# Minibinder design against the ascorbate-specific PTS system EIIA component from Actinomyces

Target sequence: MDSALTDLITDDRVVIRQRVNDWRQAITLAAEPLVSDGSVSRAYVRSMIRSVETYGPYIVLAPHTALAHARPDGEVYRQAMSLLTLSDPVTFGHEDNDPVSLVFCLAAVDSASHLAALQQFVSLVTDVTRLRLLVAARTVTELQRALRHGHGASTTSPTDTGSHRQRST

Starting binder: SAAEFIERLKNGDANPAEYLFFLVFLFGPFGPDYDKDIDELVEVAKADPEFNRFLIAELKKYLKTTKDPEARAKIEAMLRELEQ

A model of the two together, with the target as the first chain:
Amino acid sequence: MDSALTDLITDDRVVIRQRVNDWRQAITLAAEPLVSDGSVSRAYVRSMIRSVETYGPYIVLAPHTALAHARPDGEVYRQAMSLLTLSDPVTFGHEDNDPVSLVFCLAAVDSASHLAALQQFVSLVTDVTRLRLLVAARTVTELQRALRHGHGASTTSPTDTGSHRQRST
Amino acid sequence: SAAEFIERLKNGDANPAEYLFFLVFLFGPFGPDYDKDIDELVEVAKADPEFNRFLIAELKKYLKTTKDPEARAKIEAMLRELEQ
């Protein structure tokens, strides 16, 4: 079930339709809400960047989609997740999934929590329609609706962030 | 869990996205935590020609981009096992 993971992406942890110069800046900007709210240190952001420099673009896990993460190493203070969407995609160097328009940042406090979150993330990004809706979102409300695409229990009752009802369009 | 994924793989139940995510996860900074699971994955691939070809192709892609000496050595050892 991916609903628990998406609940970590609160309205203040979303950065929508930004422009960046490269993938390093994308990771930095995606992580900024988590640094600002005290979930992670700035050293964790450097660790995520260094991990891509060391291991290559292994974090580009789905078409146009990256999950920035690193070993916590005492730099993650609570489990948190953020999402950056890009108006202009950037390359990470991934042979199959570039260019990237969606950059999630995941912070988990230990390896077991990190593995569990990654497994839930798979379910989140295998919904091709959800990914397309996330890229297209222009507001936090639209993005939060897209994150919950495919949830069978939430057809007409508004319980999402922002306290609004599902609207037909 | 990794153990649950390996069991699904042995039974032919894992979908392609699960394979890709586990392969990418195992070769990032958490890979050393899963050496036992990686060894088991190699044994499954040796018994399944289609998965063997898939795993070889993915390993070669990651060998092109990883700079970590331990990750490179592990990938090269896996390829030697799989290409026999």
């Amino acid at each position: 079930m991916d609903s628990a993971l998406t609940d970590l992406i609160t309205d203040d942890r979303v950065v929508i339709r930004q422009r960046v110069n490269d993938w390093r800046q994308a990771i930095t900007l995606a992580a900024e809400p988590l640094v600002s709210d005290g979930s992670v240190s700035r050293a964790y952001v450097r660790s995520m960047i260094r991990s891509v420099e060391t291991y290559g673009p292994y974090i580009v896990l789905a078409p146009h989609t990256a999950l920035a993460h690193a070993r916590p190493d005492g730099e993650v203070y609570r489990q948190a997740m953020s999402l950056l969407t890009l108006s202009d995609p950037v390359t990470f160097g991934h042979e199959d999934n570039d260019p990237v328009s969606l950059v999630f940042c995941l912070a988990a406090v230990d390896s077991a929590s990190h593995l569990a979150a990654l497994q839930q993330f798979v379910s989140l990004v295998t919904d091709v329609t959800r990914l397309r809706l996330l890229v297209a979102a222009r507001t936090v409300t639209e993005l939060q609706r897209a994150l919950r695409h495919g949830h069978g229990a939430s057809t007409t009752s508004p319980t999402d962030t922002g306290s609004h009802r599902q609207r037909s369009t | 869990s990794a153990a649950e994924f390996i069991e699904r793989l042995k039974n032919g139940d894992a979908n392609p996205a699960e394979y890709l995510f586990f392969l990418v996860f195992l070769f990032g900074p958490f890979g050393p935590d899963y050496d036992k699971d990686i060894d088991e994955l190699v044994e499954v691939a040796k018994a399944d020609p289609e998965f063997n070809r898939f795993l070889i192709a993915e390993l070669k892609k990651y060998l092109k981009t990883t700079k970590d000496p331990e990750a490179r050595a592990k990938i090269e050892a896996m390829l030697r096992e799989l290409e026999q």

All structures here are computed, as is every judgment that a mutation strengthens, weakens or preserves binding; nothing was measured.

1. Phe25→Tyr/Tyr62→Ser changes the binder's second and fourth helices. Phe25 rests against the target's helical His114, Leu115 and Leu118, and Tyr62 against the target's Tyr58. The variant is predicted to lose much of its affinity. No reliable bound arrangement emerges. A hydroxyl beside leucines and the loss of an aromatic contact could each be costly, but their effects cannot be separated.

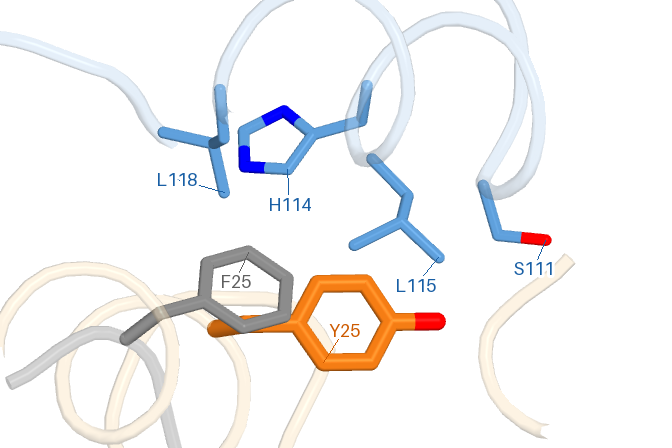
Phe25→Tyr near target Ser111, His114, Leu115 and Leu118, with the old side chain gray, the new one orange and target residues blue. Dashes in these pictures mark polar contacts in a single prediction; the text counts only contacts that most of the models share.

2. Lys61→Gln replaces a lysine in the binder's fourth helix that forms a salt bridge with Asp96 in a target loop. Relative to the parent, still the starting design, it greatly weakens the modelled association. The binder's placement becomes uncertain. Glutamine is polar but uncharged, so the likely cause is lost attraction to this acidic loop.

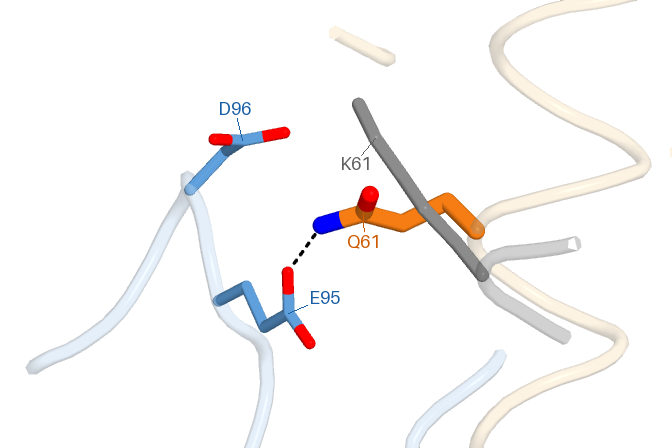
Lys61→Gln with target Glu95 and Asp96.

3. Asp33→Ser alters the binder's third helix, where the aspartate forms a salt bridge with target Arg71 and a hydrogen bond with target Ser111. The change seems to hurt predicted binding. Serine only grazes both partners, and binder Asp68 loses its backbone hydrogen bond to target Thr54. A short, neutral side chain probably cannot stand in for the carboxylate.

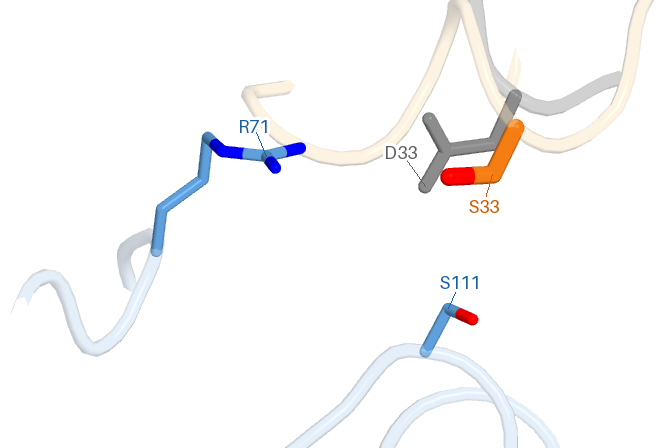
Asp33→Ser with target Arg71 and Ser111.

4. Thr66→Asn falls in the loop after the binder's fourth helix, where threonine lies against target Tyr55. The variant is expected to gain affinity, and it becomes the parent. Asparagine touches the same tyrosine, so the contacts do not explain the gain. It may better accommodate the loop's backbone shape than the β-branched threonine does.

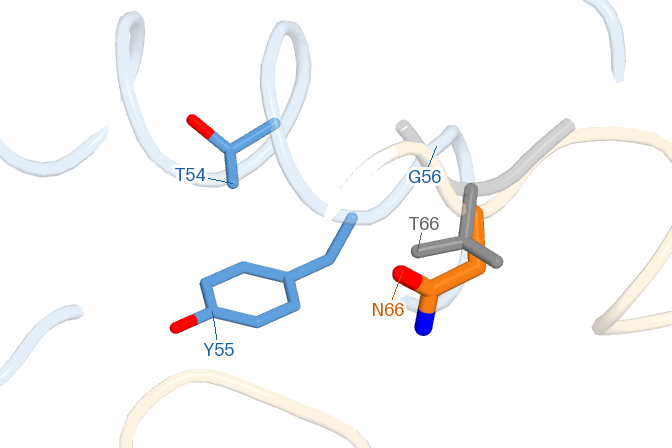
Thr66→Asn with target Thr54, Tyr55 and Gly56.

5. Lys61→Gln now comes on the Asn66 parent, where the lysine still pairs with target Asp96. The mutation weakens the computed association. Glutamine only brushes target Glu95, and a new hydrogen bond from binder Tyr34 to the backbone of target Ser111 does not compensate. Losses on both backgrounds suggest that the positive charge matters.

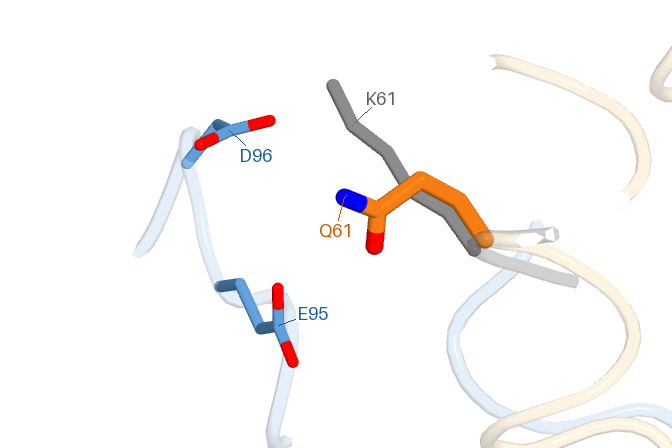
Lys61→Gln with target Glu95 and Asp96.

6. Phe30→Tyr/Asp68→Leu changes two binder loops. Phe30 nestles among target His69, Ala70, Arg71, Pro72, Ser111 and His114, while Asp68 lies against target Thr54 and Tyr55 and shares a backbone hydrogen bond with Thr54. The pair seems to hurt predicted binding badly. Tyr30 keeps Arg71, Ser111 and His114, and Leu68 keeps its neighbors but not the hydrogen bond. Binder Ala17 gains contact with target Thr126, while binder Ser1 and Asp33 lose hydrogen bonds to target Gln119 and Ser111. Poorer seating of either loop could be responsible.

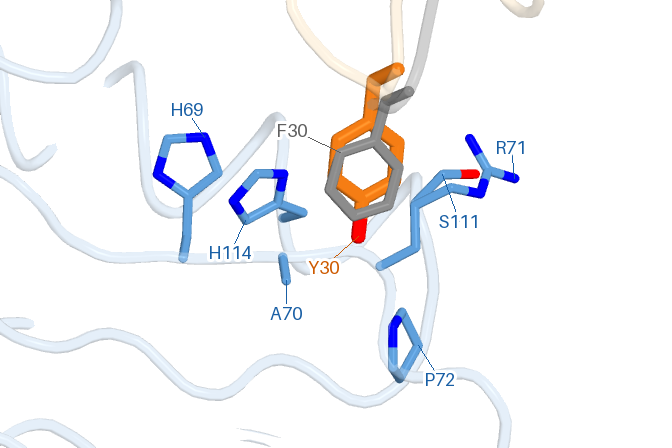
Phe30→Tyr with target His69, Ala70, Arg71, Pro72, Ser111 and His114.

7. Phe22→Met/Lys61→Phe replaces a second-helix ring that touches target Leu115, along with the lysine paired with target Asp96. The variant is predicted to lose a great deal of affinity. Met22 makes no lasting target contact, Phe61 only skims target Glu95, and the bond from binder Ser1 to target Gln119 disappears. Losing the charge fits the glutamine results, though Met22 may contribute too.

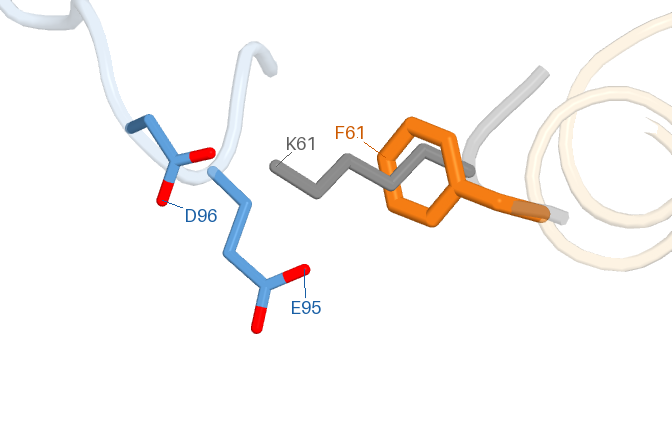
Lys61→Phe with target Glu95 and Asp96.

8. Glu18→Asn shortens and neutralizes a second-helix residue in marginal contact with target Val122. Relative to the parent, the modelled association is essentially unaltered, and the mutation is not kept. Asparagine makes similarly faint contact with target Gln119, to which binder Ser1 no longer bonds. Neither the glutamate nor that bond appears to contribute much.

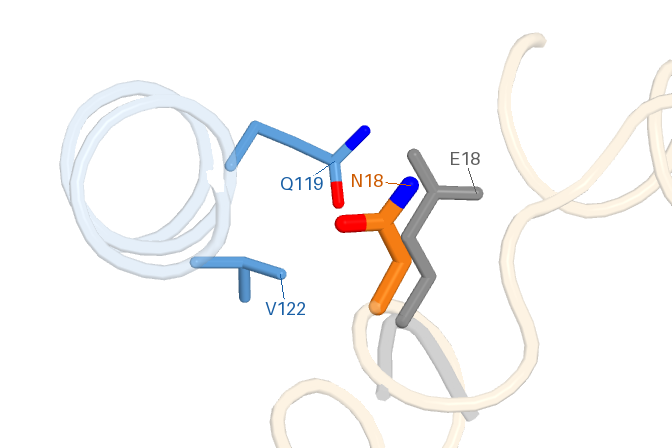
Glu18→Asn with target Gln119 and Val122.

9. Phe21→Tyr adds a hydroxyl to a second-helix ring that sits against target Leu61, Phe121, Val122 and Val125. The change seems to do little to predicted binding, and the parent stays. Tyrosine touches target Leu61, Ala62 and Val122 and hydrogen bonds to the Leu61 backbone. That bond may offset the lost nonpolar contact with Phe121 and Val125.

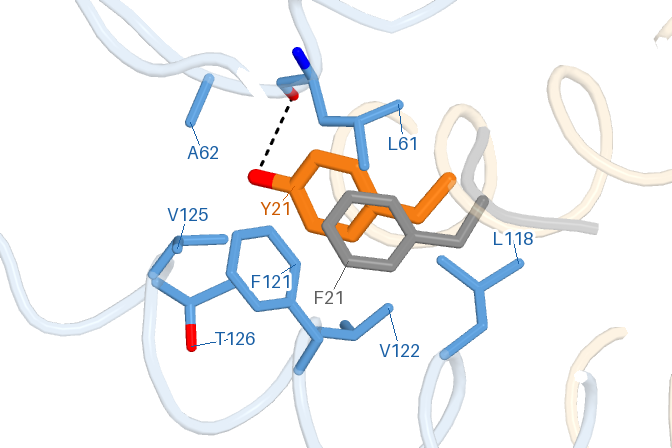
Phe21→Tyr with target Leu61, Ala62, Leu118, Phe121, Val122, Val125 and Thr126.

10. Phe21→Leu puts a smaller, aliphatic side chain against the same hydrophobic patch. The variant is expected to keep roughly the parent's affinity and is not carried forward. Leucine contacts target Leu61, Leu118 and Val122, while the bond from binder Ser1 to target Gln119 again drops out. The patch apparently accepts a sizable nonpolar group with or without a ring.

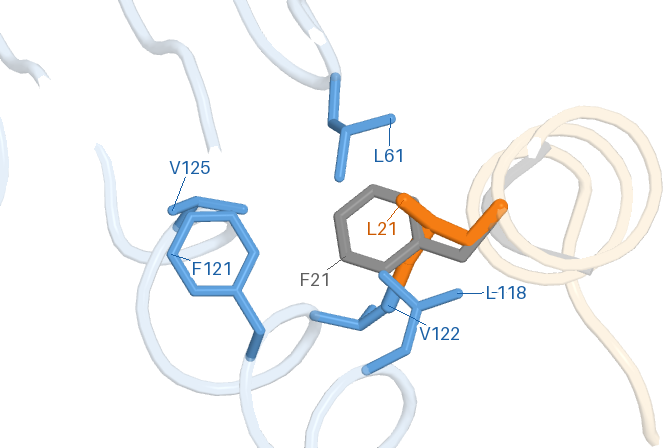
Phe21→Leu with target Leu61, Leu118, Phe121, Val122 and Val125.

11. Asp33→Tyr/Asn66→Trp introduces large aromatics in place of the aspartate that binds target Arg71 and Ser111 and the asparagine beside target Tyr55. Together they sharply weaken the computed association. The binder finds no dependable position on the target. Removing the salt bridge is a plausible cause, as is crowding by tryptophan, but this variant isolates neither.

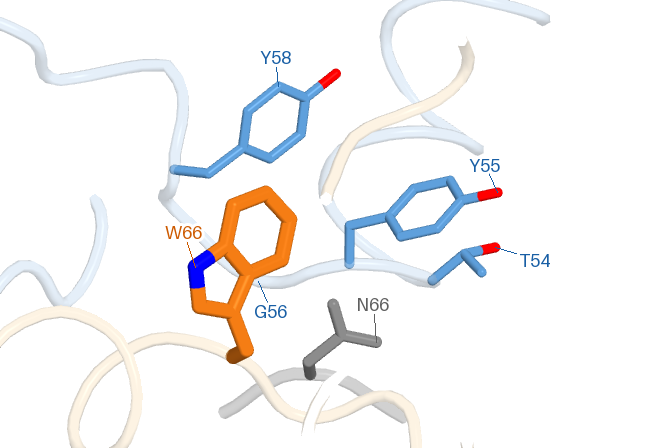
Asn66→Trp with target Thr54, Tyr55, Gly56 and Tyr58.

12. Ala17→Pro/Val24→Ala changes the binder's second helix. Ala17, near its start, lightly touches target Val122 and Thr126, and Val24 sits against target Tyr58 and Leu61. The pair seems to help predicted binding, and both mutations enter the parent. Pro17 settles against Thr126, Ala24 only grazes the valine's partners, and binder Asp33 loses its hydrogen bond to target Ser111. Proline may steady the helix start, or alanine may ease a tight fit; neither can be credited alone.

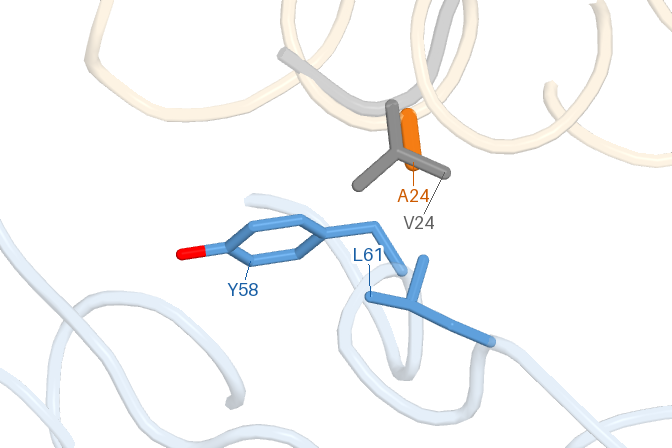
Val24→Ala with target Tyr58 and Leu61.

13. Asn11→Lys/Phe27→Tyr alters a first-helix residue with no stable target contact and a second-helix ring that just reaches target Tyr55. The variant is predicted to lose affinity. Both positions remain as peripheral as before, while binder Ala24 gains contact with target Tyr58 and Asp33 regains its bond to target Ser111. These contacts leave the loss unexplained.

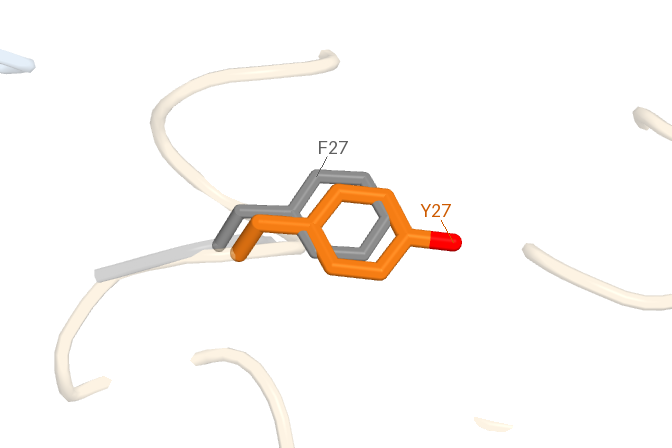
Phe27→Tyr, with no target residue close enough to be drawn.

14. Arg80→Lys swaps basic residues in the binder's fifth helix, where arginine has no persistent target contact. The modelled association stays about level with the parent's, and arginine is retained. Lysine also stays clear, although binder Asp33 bonds to target Ser111 and Tyr34 meets target Leu115. A conservative change away from the interface probably matters little.

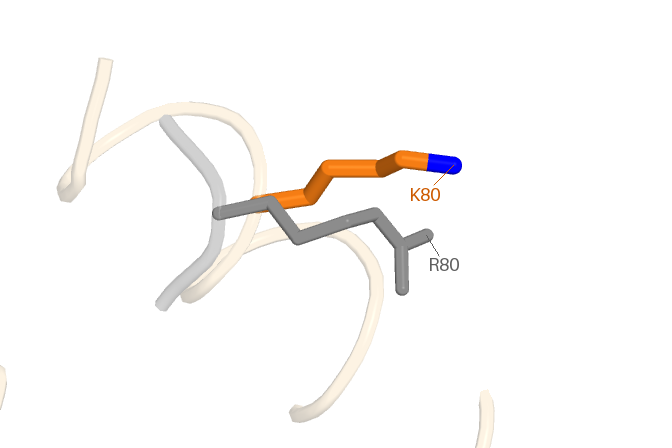
Arg80→Lys, with no target residue close enough to be drawn.

15. Phe25→Met replaces the ring lying on target Leu115 and Leu118 with a flexible, nonpolar chain. The change seems to make little difference to predicted binding and is not adopted. Methionine only brushes the leucines, and contacts lapse between binder Pro17, Pro29 and Phe30 and target Thr126, Arg71 and Pro72, respectively. The thinner interface does not explain this tolerance, though retaining hydrophobic character may suffice.

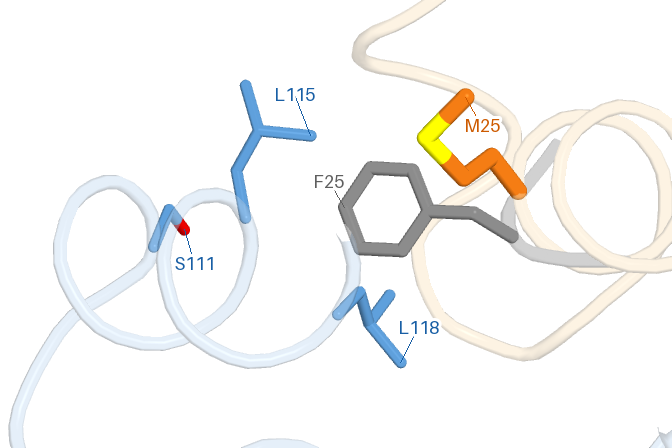
Phe25→Met with target Ser111, Leu115 and Leu118.

16. Phe30→Tyr/Pro32→Asp changes the ring held among target Ala70, Arg71, Pro72, Ser111 and His114, plus a third-helix proline without regular target contact. The variant is expected to lose affinity. Tyr30 retains only Arg71 and His114, and Asp32 remains unengaged. Binder Ala24 gains target Tyr58, but Tyr34 loses its hydrogen bond to target Ser111 and Asp68 its close fit against target Thr54. The hydroxyl may fit poorly, or removing proline may loosen the adjoining loop.

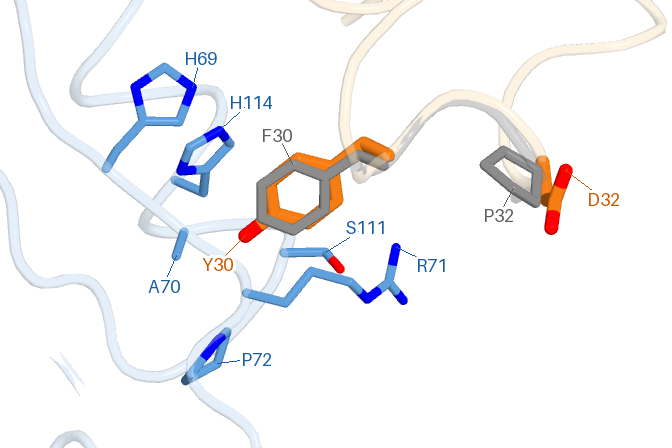
Phe30→Tyr/Pro32→Asp with target His69, Ala70, Arg71, Pro72, Ser111 and His114.

17. Asp33→Tyr, this time alone, replaces the aspartate paired with target Arg71. Relative to the parent, it weakens the computed association. Tyrosine makes only glancing contact with target Ser111. Binder Pro29 loses its backbone hydrogen bond to Arg71, and Ala24, Tyr34 and Asp68 shift contacts as in the previous variant. Since both a small and a large neutral replacement cost predicted affinity, the charge is probably what counts.

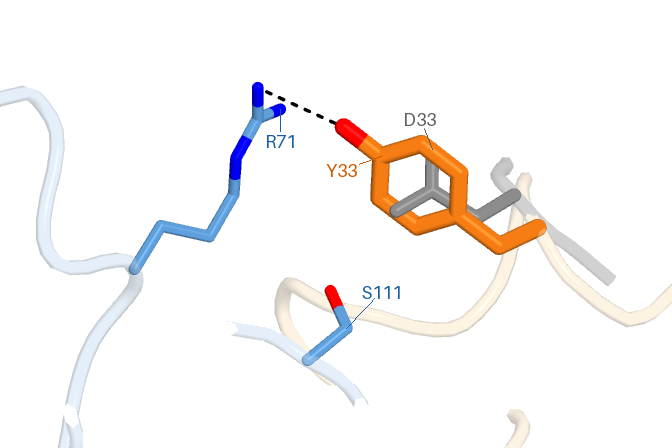
Asp33→Tyr with target Arg71 and Ser111.

18. Phe27→Tyr/Phe30→Tyr adds hydroxyls to the binder ring at the edge of target Tyr55 and the one lodged among target Ala70, Arg71, Pro72, Ser111 and His114. The pair seems to hurt predicted binding. Tyr27 remains marginal, and Tyr30 keeps just a trace of contact with Arg71. Binder Phe21 loses target Val125, and Tyr34 its bond to target Ser111. Tyr30 sheds contacts in every variant containing it, suggesting a poor fit, but it is never tested alone and Tyr27 also appears in another weakened variant.

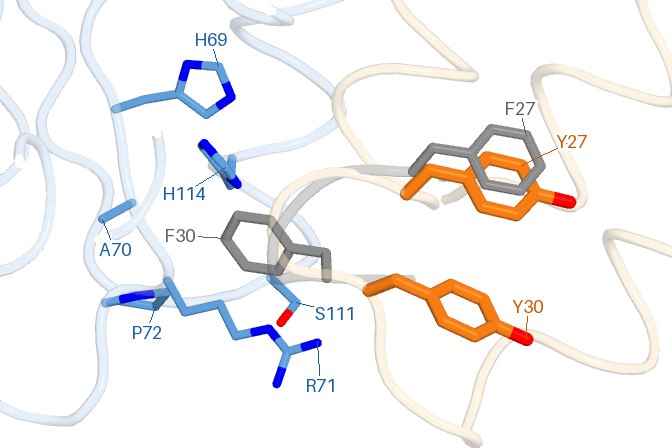
Phe27→Tyr/Phe30→Tyr with target His69, Ala70, Arg71, Pro72, Ser111 and His114.

The best design is variant 12, which carries Ala17→Pro/Val24→Ala/Thr66→Asn. It is predicted to bind far better than the starting design, with a confidently modelled interface.

Final binder: SAAEFIERLKNGDANPPEYLFFLAFLFGPFGPDYDKDIDELVEVAKADPEFNRFLIAELKKYLKTNKDPEARAKIEAMLRELEQ

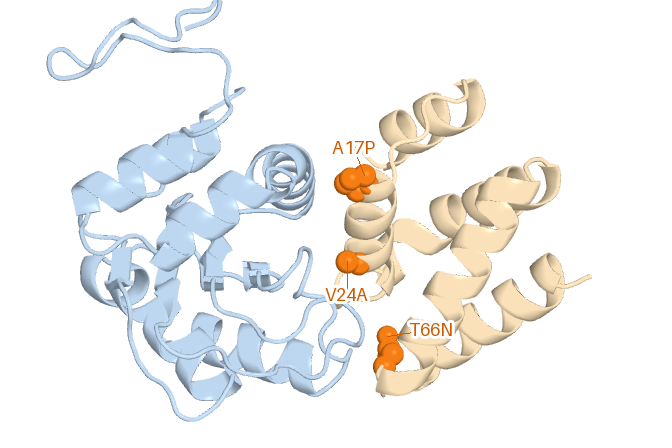
The whole final complex, with the target pale blue, the binder pale orange and side chains that differ from the start as orange spheres.

The predictions most clearly favor complementary charges: an acidic binder residue at 33 facing target Arg71, and a basic one at 61 facing target Asp96. Every variant that neutralizes either has lower predicted affinity. Binder Lys64 also pairs with target Glu95, while Glu58 sits near the like-charged target Asp96; neither position is tested.

In the binder's loops, the predictions favor phenylalanine at 30, between the target's Ala70–Pro72 loop and His114, and asparagine over threonine at 66, beside target Tyr55. The best model also has backbone hydrogen bonds from binder Pro29 to target Arg71 and from Lys67 and Asp68 to target Thr54, so these loop shapes look worth preserving.

The target's hydrophobic surface around Leu61, Leu115, Leu118 and Val122 appears more forgiving. It accepts phenylalanine, leucine or tyrosine at binder position 21 and phenylalanine or methionine at 25, and favors Pro17 and Ala24 as a pair. The computed results argue above all against removing the charges at 33 and 61. They also caution against Tyr27, Tyr30, Trp66, Leu68 and the Tyr25/Ser62 pair in the binder, though that evidence comes only from combined mutations.